The target was the YCII-related domain-containing protein from Duganella guangzhouensis.

Target sequence: MTRVTFLARRSVMPTTKYVLFYKPDPAAFPKAGALFPSHVAHFSAFREQGRLISFGAFADLVGHGSMGIFPSKADAEEFVKNDPFVKEGIVATHEIREWTDSVG

Starting nanobody, numbered sequentially along the chain: QVQLVESGGGSVQPGESLRLSCQASGRSVRWMTVAWYRQAPGKQRELVARIMFLDITEYGDSAWGRFTISRDNTRNTVYLQMTSLNVEDTAVYYCNGLAADDDDPSKVVDYWGRGTQVTVSS

Structure prediction before any mutation:
């Protein structure tokens, strides 16, 4: 007498993330090189604190800008507020969108 | 503490090539803005080339078309490849690096190497 037992599998559990999009001001681009190390320090500190999941630039930086992924809207908003690239006008506009992360 | 050490200078004849190296310690060159400047006797220091985030580059007028700046993250080194050298290229070449301050990361500090001499003579 043999029974076949199905093993339960964990379901995929989506999480909510917040995506910050930056669009650069091309006229301010000459300042970006001088400020880049402080921008790096800014996103590195957020990453070390667990307040930033990922940050990077699109291949077409001028046309598509850059983006970051955050665990909360508050983290994304505080990141923008204190970012040297925002304070010094290298970032022309930003947008935060709620995003459902289907894989984790 | 960031330190920058230049090497690769020397004496060459007009038309020859030379590669300068700037090796960094204390910080990864990946996260710095690094530049080569030069100063000939009696002249002001001038930008030769700069490499920034995402390997975006900028060249001074004297270097355009002849010199190439590049970054090797595995060796923590920035190179200046110089070709078609002429007498006007004779100068001390300095490596400059911008990095966040160790104690206040909101501040950017520049670091300078001691320079390497390039001499082009016929």
């Amino acid at each position: 007498m043999t029974r076949v037992t199905f093993l339960a599998r964990r379901s995929v559990m989506p999480t909510t993330k917040y995506v910050l999009f930056y669009k650069p001001d091309p006229a301010a681009f000459p300042k970006a090189g001088a400020l880049f190390p402080s921008h790096v320090a800014h996103f590195s500190a957020f990453r070390e604190q667990g307040r930033l999941i990922s940050f990077g630039a699109f291949a077409d930086l001028v046309g598509h800008g850059s983006m970051g992924i955050f665990p909360s809207k508050a983290d994304a908003e505080e990141f923008v507020k204190n970012d040297p690239f925002v304070k010094e006008g290298i970032v022309a506009t930003h947008e935060i969108r709620e995003w459902t992360d289907s894989v984790g | 503490q960031v330190q920058l050490v230049e090497s690769g200078g020397g004496s060459v004849q007009p038309g020859e090539s030379l590669r300068l190296s700037c090796q960094a310690s204390g910080r990864s060159v990946r996260w710095m803005t690094v530049a080569w400047y030069r100063q000939a006797p009696g002249k002001q220091r001038e930008l030769v080339a700069r490499i920034m985030f995402l390997d975006i580059t900028e060249y001074g007028d004297s270097a355009w078309g002849r010199f190439t700046i590049s970054r090797d993250n595995t060796r923590n080194t920035v190179y200046l490849q110089m070709t078609s050298l002429n007498v006007e290229d004779t100068a001390v070449y300095y490596c400059n690096g911008l990095a966040a301050d160790d104690d206040d990361p909101s501040k950017v500090v520049d670091y300078w190497g001691r320079g390497t001499q390039v001499t082009v003579s016929s």

All structures and binding effects here were computed, and none was measured.

The first mutation was S106E in the binder's CDR3, and predicted binding improved greatly over the start. With Ser106, the nanobody had no reliable placement on the target. Glu106 rested against the target's Pro84 and formed a salt bridge with its Lys87. Glutamate brings reach and a negative charge that serine lacks, which plausibly helped anchor the loop. This became the working design.

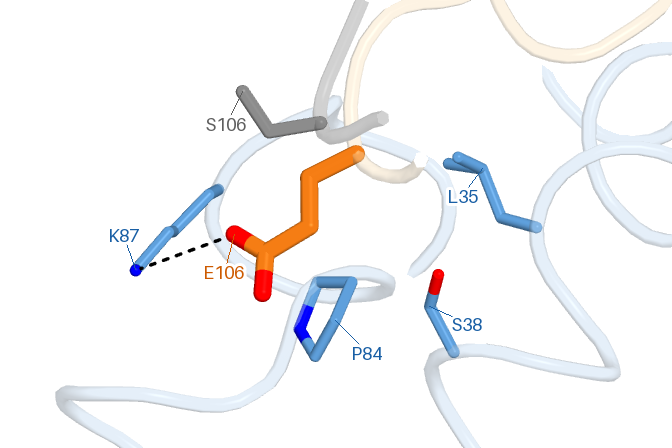
S106E near the target's Leu35, Ser38, Pro84 and Lys87, with the old side chain in gray, the new one in orange and target residues in blue. Only one of the repeated predictions is pictured each time, with dashes for its possible hydrogen bonds; the description keeps to bonds found in a majority of the models.

With F53L in CDR2, modelled binding improved. Phe53 had touched the target's Phe29, Ala32, Gly33, Phe36 and Leu61, whereas Leu53 kept only Ala32, Gly33 and Phe36. Its binder neighbours picked up the slack: Met52 gained the target's Phe29, and Ile56 gained Leu61 and Val62. The smaller side chain probably let the whole loop settle against this hydrophobic patch. I carry Leu53 forward in every comparison below.

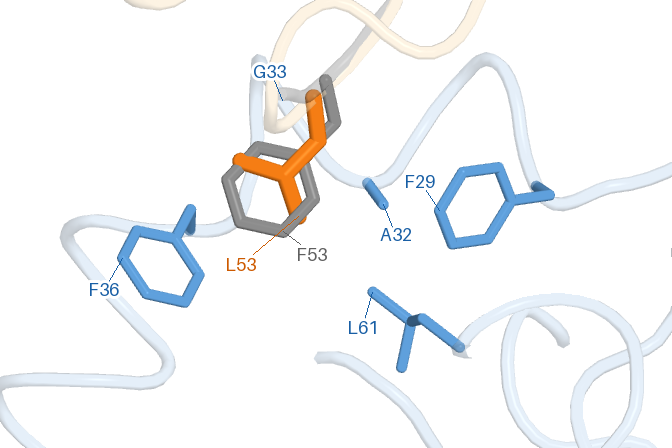
F53L with the target's Phe29, Ala32, Gly33, Phe36 and Leu61.

Think of D101N, in CDR3, as a roughly neutral mutation for predicted binding. Neither aspartate nor asparagine made a lasting contact with the target, so removing the charge apparently mattered little. A salt bridge appeared between the binder's Lys107 and the target's Glu88 without any clear benefit, and the working design kept Asp101.

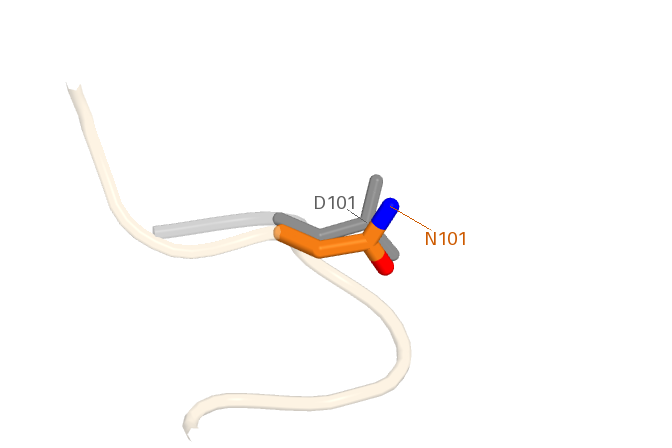
D101N, with no target residue close enough to be drawn.

If I had to sum up the prediction for L53F plus E106T in a word, it'd be worse. Phe53 recovered its contacts with the target's Phe29 and Leu61, while the binder's Ile56 lost Leu61 and Val62, undoing that earlier gain. Thr106 still lay against the target's Pro84 but had no charge to pair with Lys87. Both changes could have contributed, and neither was kept.

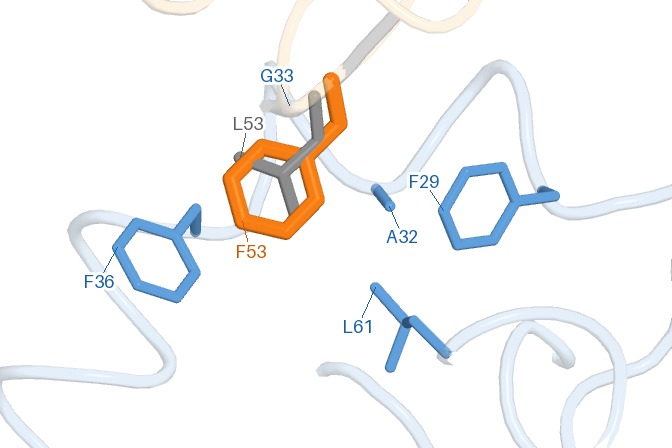
L53F with the target's Phe29, Ala32, Gly33, Phe36 and Leu61.

Next came L98F in CDR3, and this mutant was predicted to bind more weakly than the working design. Leucine and phenylalanine both sat against the target's Pro30, so the contacts alone did not explain the drop. The rigid ring may have fitted less comfortably while reaching nothing new. Leu98 stayed.

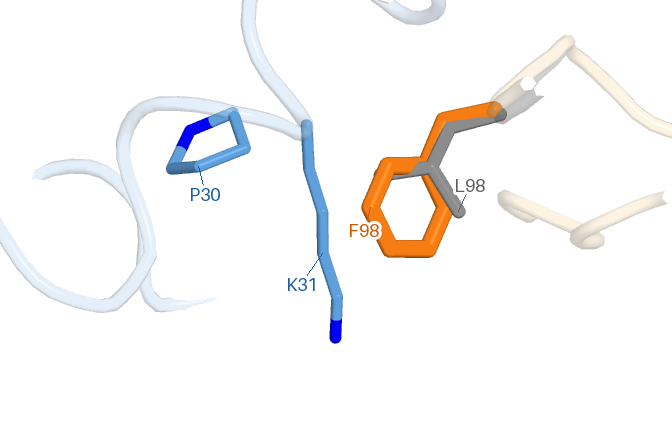
L98F beside the target's Pro30 and Lys31.

The A100W mutant's predicted affinity sank below that of the working design. Ala100, in CDR3, had only grazed the target's Ala34, while tryptophan pressed against both Ala34 and Pro37. A ring against proline often packs well, so the contacts gave no obvious reason for the loss. Accommodating that much bulk may have strained the loop, and alanine was retained.

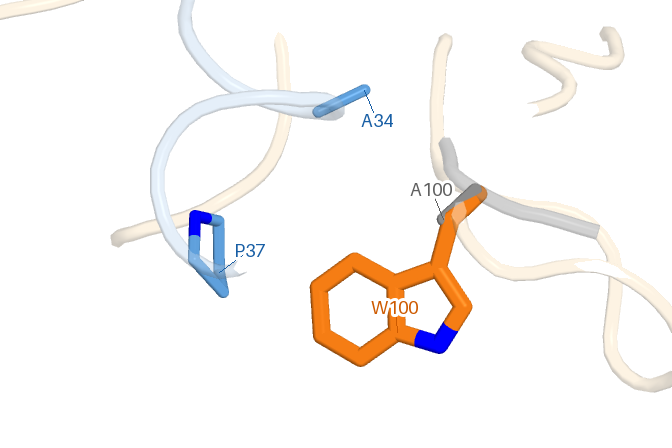
A100W with the target's Ala34 and Pro37.

For S28T in CDR1 together with A99Y in CDR3, the computed binding call was an improvement on the working design. Position 28 had no persistent target contact before or after, and Tyr99 merely brushed the target's Ala34, as alanine had. The one gain was elsewhere, with the binder's Leu53 reaching the target's Phe29. An indirect effect on loop shape was possible, but neither mutation could be credited alone. Both joined the working design.

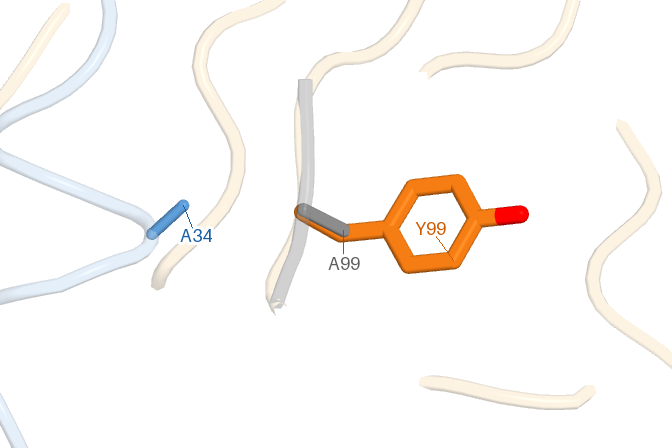
A99Y next to the target's Ala34.

On the matter of R50S in CDR2 plus L98Y in CDR3, predicted binding suffered badly. The binder's Arg50 and Leu98 had both leaned on the target's Pro30, and the mutant had no dependable binding orientation. Serine removed the long side chain that arginine laid against the proline, while tyrosine put a ring where phenylalanine had already fared poorly. Either might have disrupted that packing, and the pair was dropped.

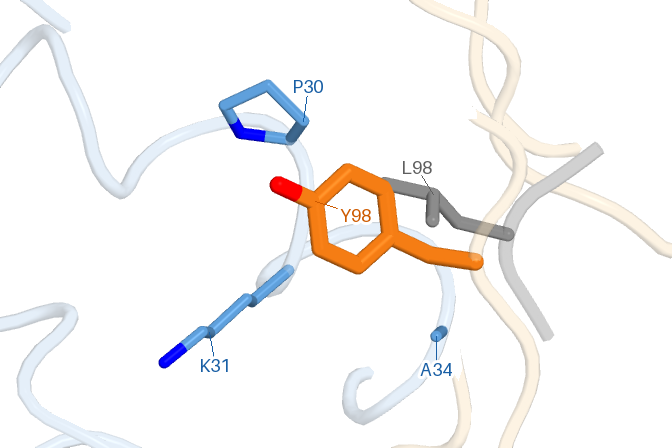
L98Y with the target's Pro30, Lys31 and Ala34.

Think of T33H in CDR1 combined with E106F in CDR3 as a large downgrade to modelled binding. Thr33 had packed against the target's Pro30 and hydrogen-bonded to its backbone, and Glu106 had held Pro84 and Lys87. The mutant could not be placed with confidence. Histidine is much bulkier than threonine, and phenylalanine cannot form a salt bridge, so two polar anchors were probably disturbed at once. The working design stood.

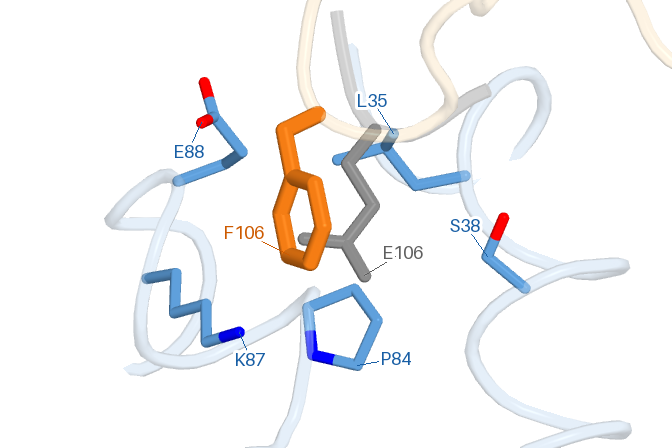
E106F with the target's Leu35, Ser38, Pro84, Lys87 and Glu88.

My one-word summary of the prediction for M52L, in CDR2, would be worse. Both side chains contacted the target's Phe29 and Pro30, leaving no lost contact to blame. Methionine is unbranched and flexible, and it may have followed the surfaces of those two rings better than leucine could. Met52 was kept.

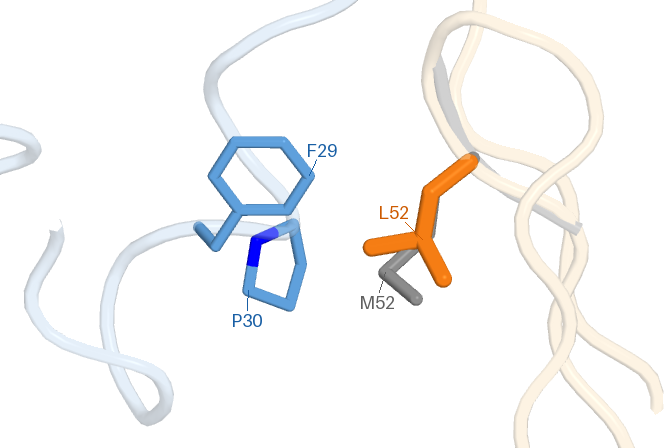
M52L against the target's Phe29 and Pro30.

With I56D in CDR2, the binder was predicted to bind more weakly than the working design. Ile56 had nestled among the target's Phe29, Leu61 and Val62, but aspartate only skimmed Phe29 and Val62. Although the binder's Leu54 gained packing on Leu61, its Trp31 lost both a backbone hydrogen bond with the target's Ala34 and contact with Pro37. A short, charged side chain likely suited this greasy patch poorly, and the mutation was discarded.

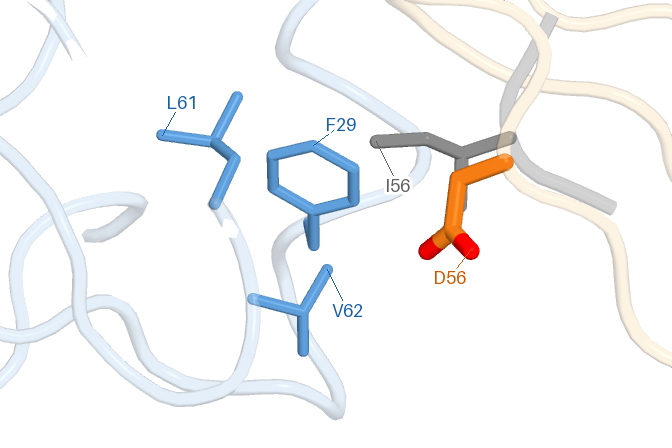
I56D with the target's Phe29, Leu61 and Val62.

The I56R mutant's computed affinity also fell below the working design's. Arginine kept contact with the target's Phe29 and Val62, presumably through its long carbon stem, but lost Leu61. With both charges having fared worse, the simplest reading was that this spot preferred a hydrophobic side chain able to reach all three residues. Ile56 remained.

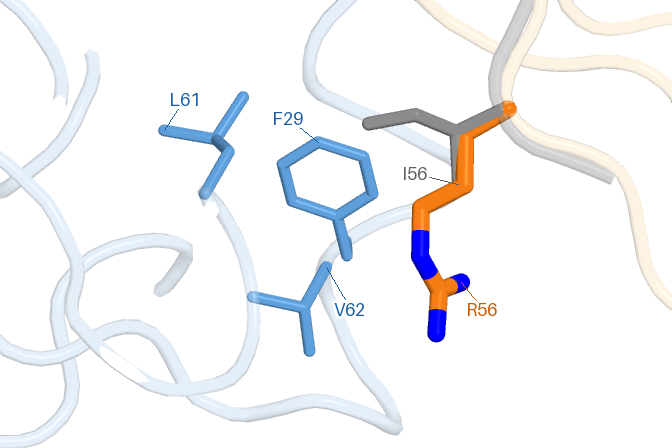
I56R with the target's Phe29, Leu61 and Val62.

For T33L plus I56V, the predicted call was binding far weaker than the working design's. No trustworthy binding arrangement emerged. Leucine lacked the hydroxyl that threonine could offer the backbone of the target's Pro30, and valine was one carbon short of the isoleucine that had spanned Phe29, Leu61 and Val62. This mutant could not separate the two effects, and neither mutation was adopted.

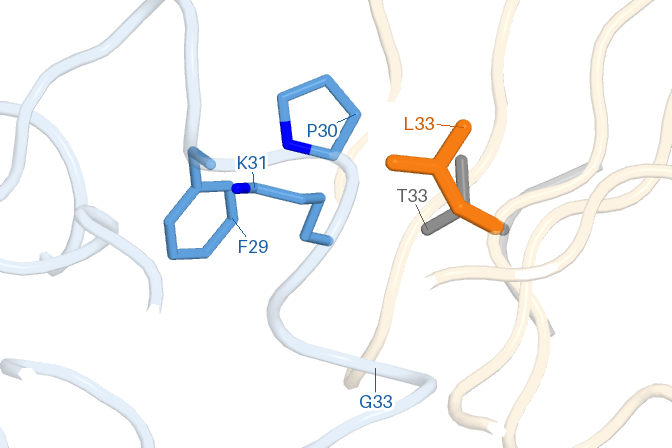
T33L near the target's Phe29, Pro30, Lys31 and Gly33.

When it came to L53Y, modelled binding suffered severely. Tyrosine kept the target's Phe29, Gly33 and Phe36, gave up Ala32 and reached Leu61. Phenylalanine here had also done worse than leucine, suggesting that a ring was too large for a close fit by Ala32 and Gly33. Tyrosine's hydroxyl may have added the cost of burying a polar group. Leu53 stayed.

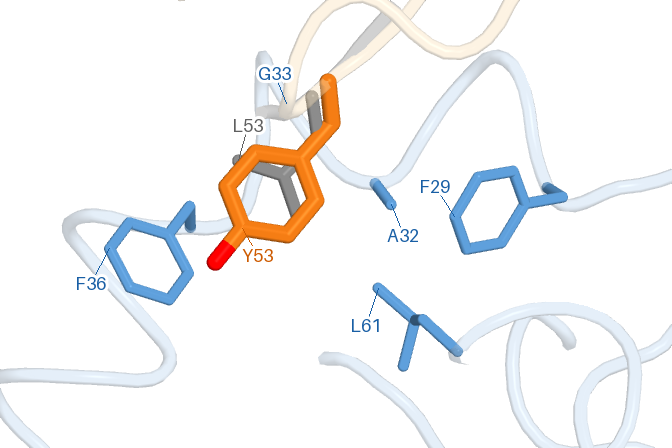
L53Y with the target's Phe29, Ala32, Gly33, Phe36 and Leu61.

Think of L53G with L54P, both in CDR2, as a major downgrade in predicted binding. Gly53 kept only a faint touch on the target's Phe36, and position 54 moved from grazing Leu61 to lying against Ala57. The nanobody shifted: its Trp31 left the target's Ala34, Phe36 and Pro37 for Val40 and Phe43, and its Thr33 hydrogen-bonded to the backbone of Gly33. Removing a hydrophobic side chain and adding a proline probably reshaped the loop together. The working design was unchanged.

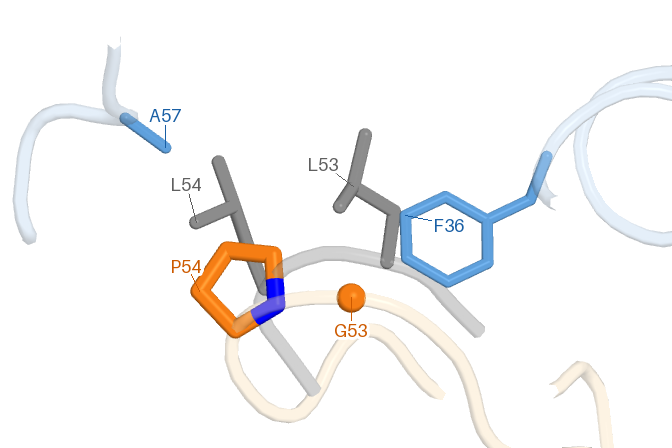
L53G and L54P with the target's Phe36 and Ala57.

In a word, the prediction for L54F was better. Leu54 had hardly reached the target's Leu61, whereas Phe54 packed against both Leu61 and Phe36. The binder's Leu53 lost its contact with Phe29, but the trade was evidently worthwhile. Unlike its neighbour, position 54 seemed to have unfilled hydrophobic space that a ring could use. Phe54 entered the working design.

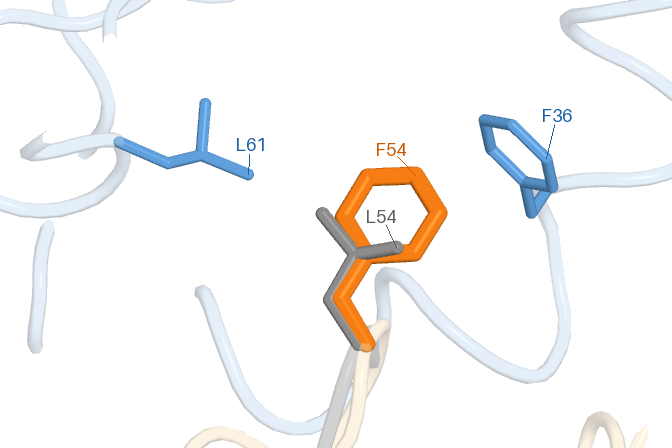
L54F with the target's Phe36 and Leu61.

With T33V, the binder was predicted to bind far more weakly than the working design, and it no longer had a well-defined position on the target. Valine is almost the same shape as threonine, with a methyl in place of the hydroxyl. That pointed to the hydrogen bond with the target's Pro30 backbone as the important feature, consistent with the earlier double mutants carrying histidine or leucine here. Thr33 was retained.

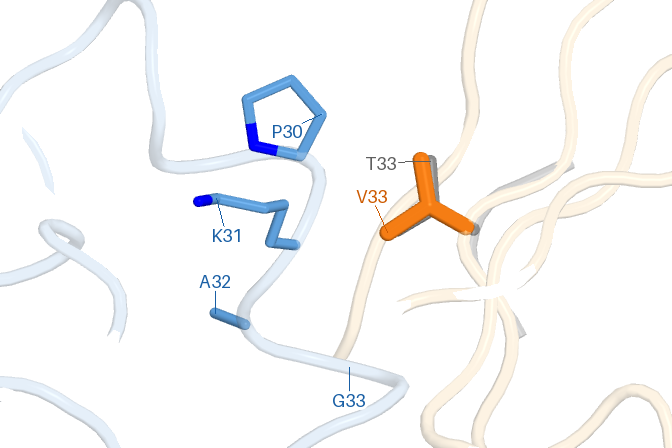
T33V near the target's Pro30, Lys31, Ala32 and Gly33.

The best design overall carried S28T, F53L, L54F, A99Y and S106E. It had a confidently modelled interface and was predicted to bind far better than the start.

Final sequence: QVQLVESGGGSVQPGESLRLSCQASGRTVRWMTVAWYRQAPGKQRELVARIMLFDITEYGDSAWGRFTISRDNTRNTVYLQMTSLNVEDTAVYYCNGLYADDDDPEKVVDYWGRGTQVTVSS

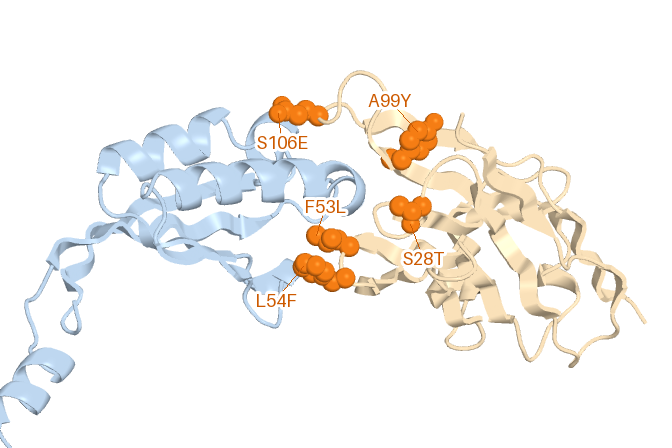
The final complex, with the target in pale blue, the binder in pale orange and the side chains that differ from the start as orange spheres.

For this target, the predictions favored a binder that covered the helical stretch from Phe29 to Ser38, with Leu61 and Val62 as one further foothold and Pro84 and Lys87 as another. The target's Pro30 was a hub, surrounded by the binder's Thr33, Arg50, Met52 and Leu98. There the models preferred threonine's small hydrogen-bonding side chain at 33, flexible methionine at 52 and leucine over a ring at 98. On the hydrophobic patch around the target's Phe29, Phe36, Leu61 and Val62, they favored leucine at binder position 53, phenylalanine at 54 and isoleucine at 56. At 106 they favored glutamate, paired with the target's Lys87.

Three more binder residues supported the interface but were never mutated. Trp31 made a backbone hydrogen bond with the target's Ala34 and packed against Phe36 and Pro37, Pro105 hydrogen-bonded through its backbone to Ser38, and Val108 lay against Lys31, Ala34 and Leu35.

The predictions argued against losing the hydroxyl at binder position 33, placing charge at 56, or putting aromatic bulk at 53, 98 or 100. Extra contact alone was a poor guide, since a larger side chain seemed to help where there was hydrophobic space to fill, as at 54, and to hurt where it may have crowded its neighbours.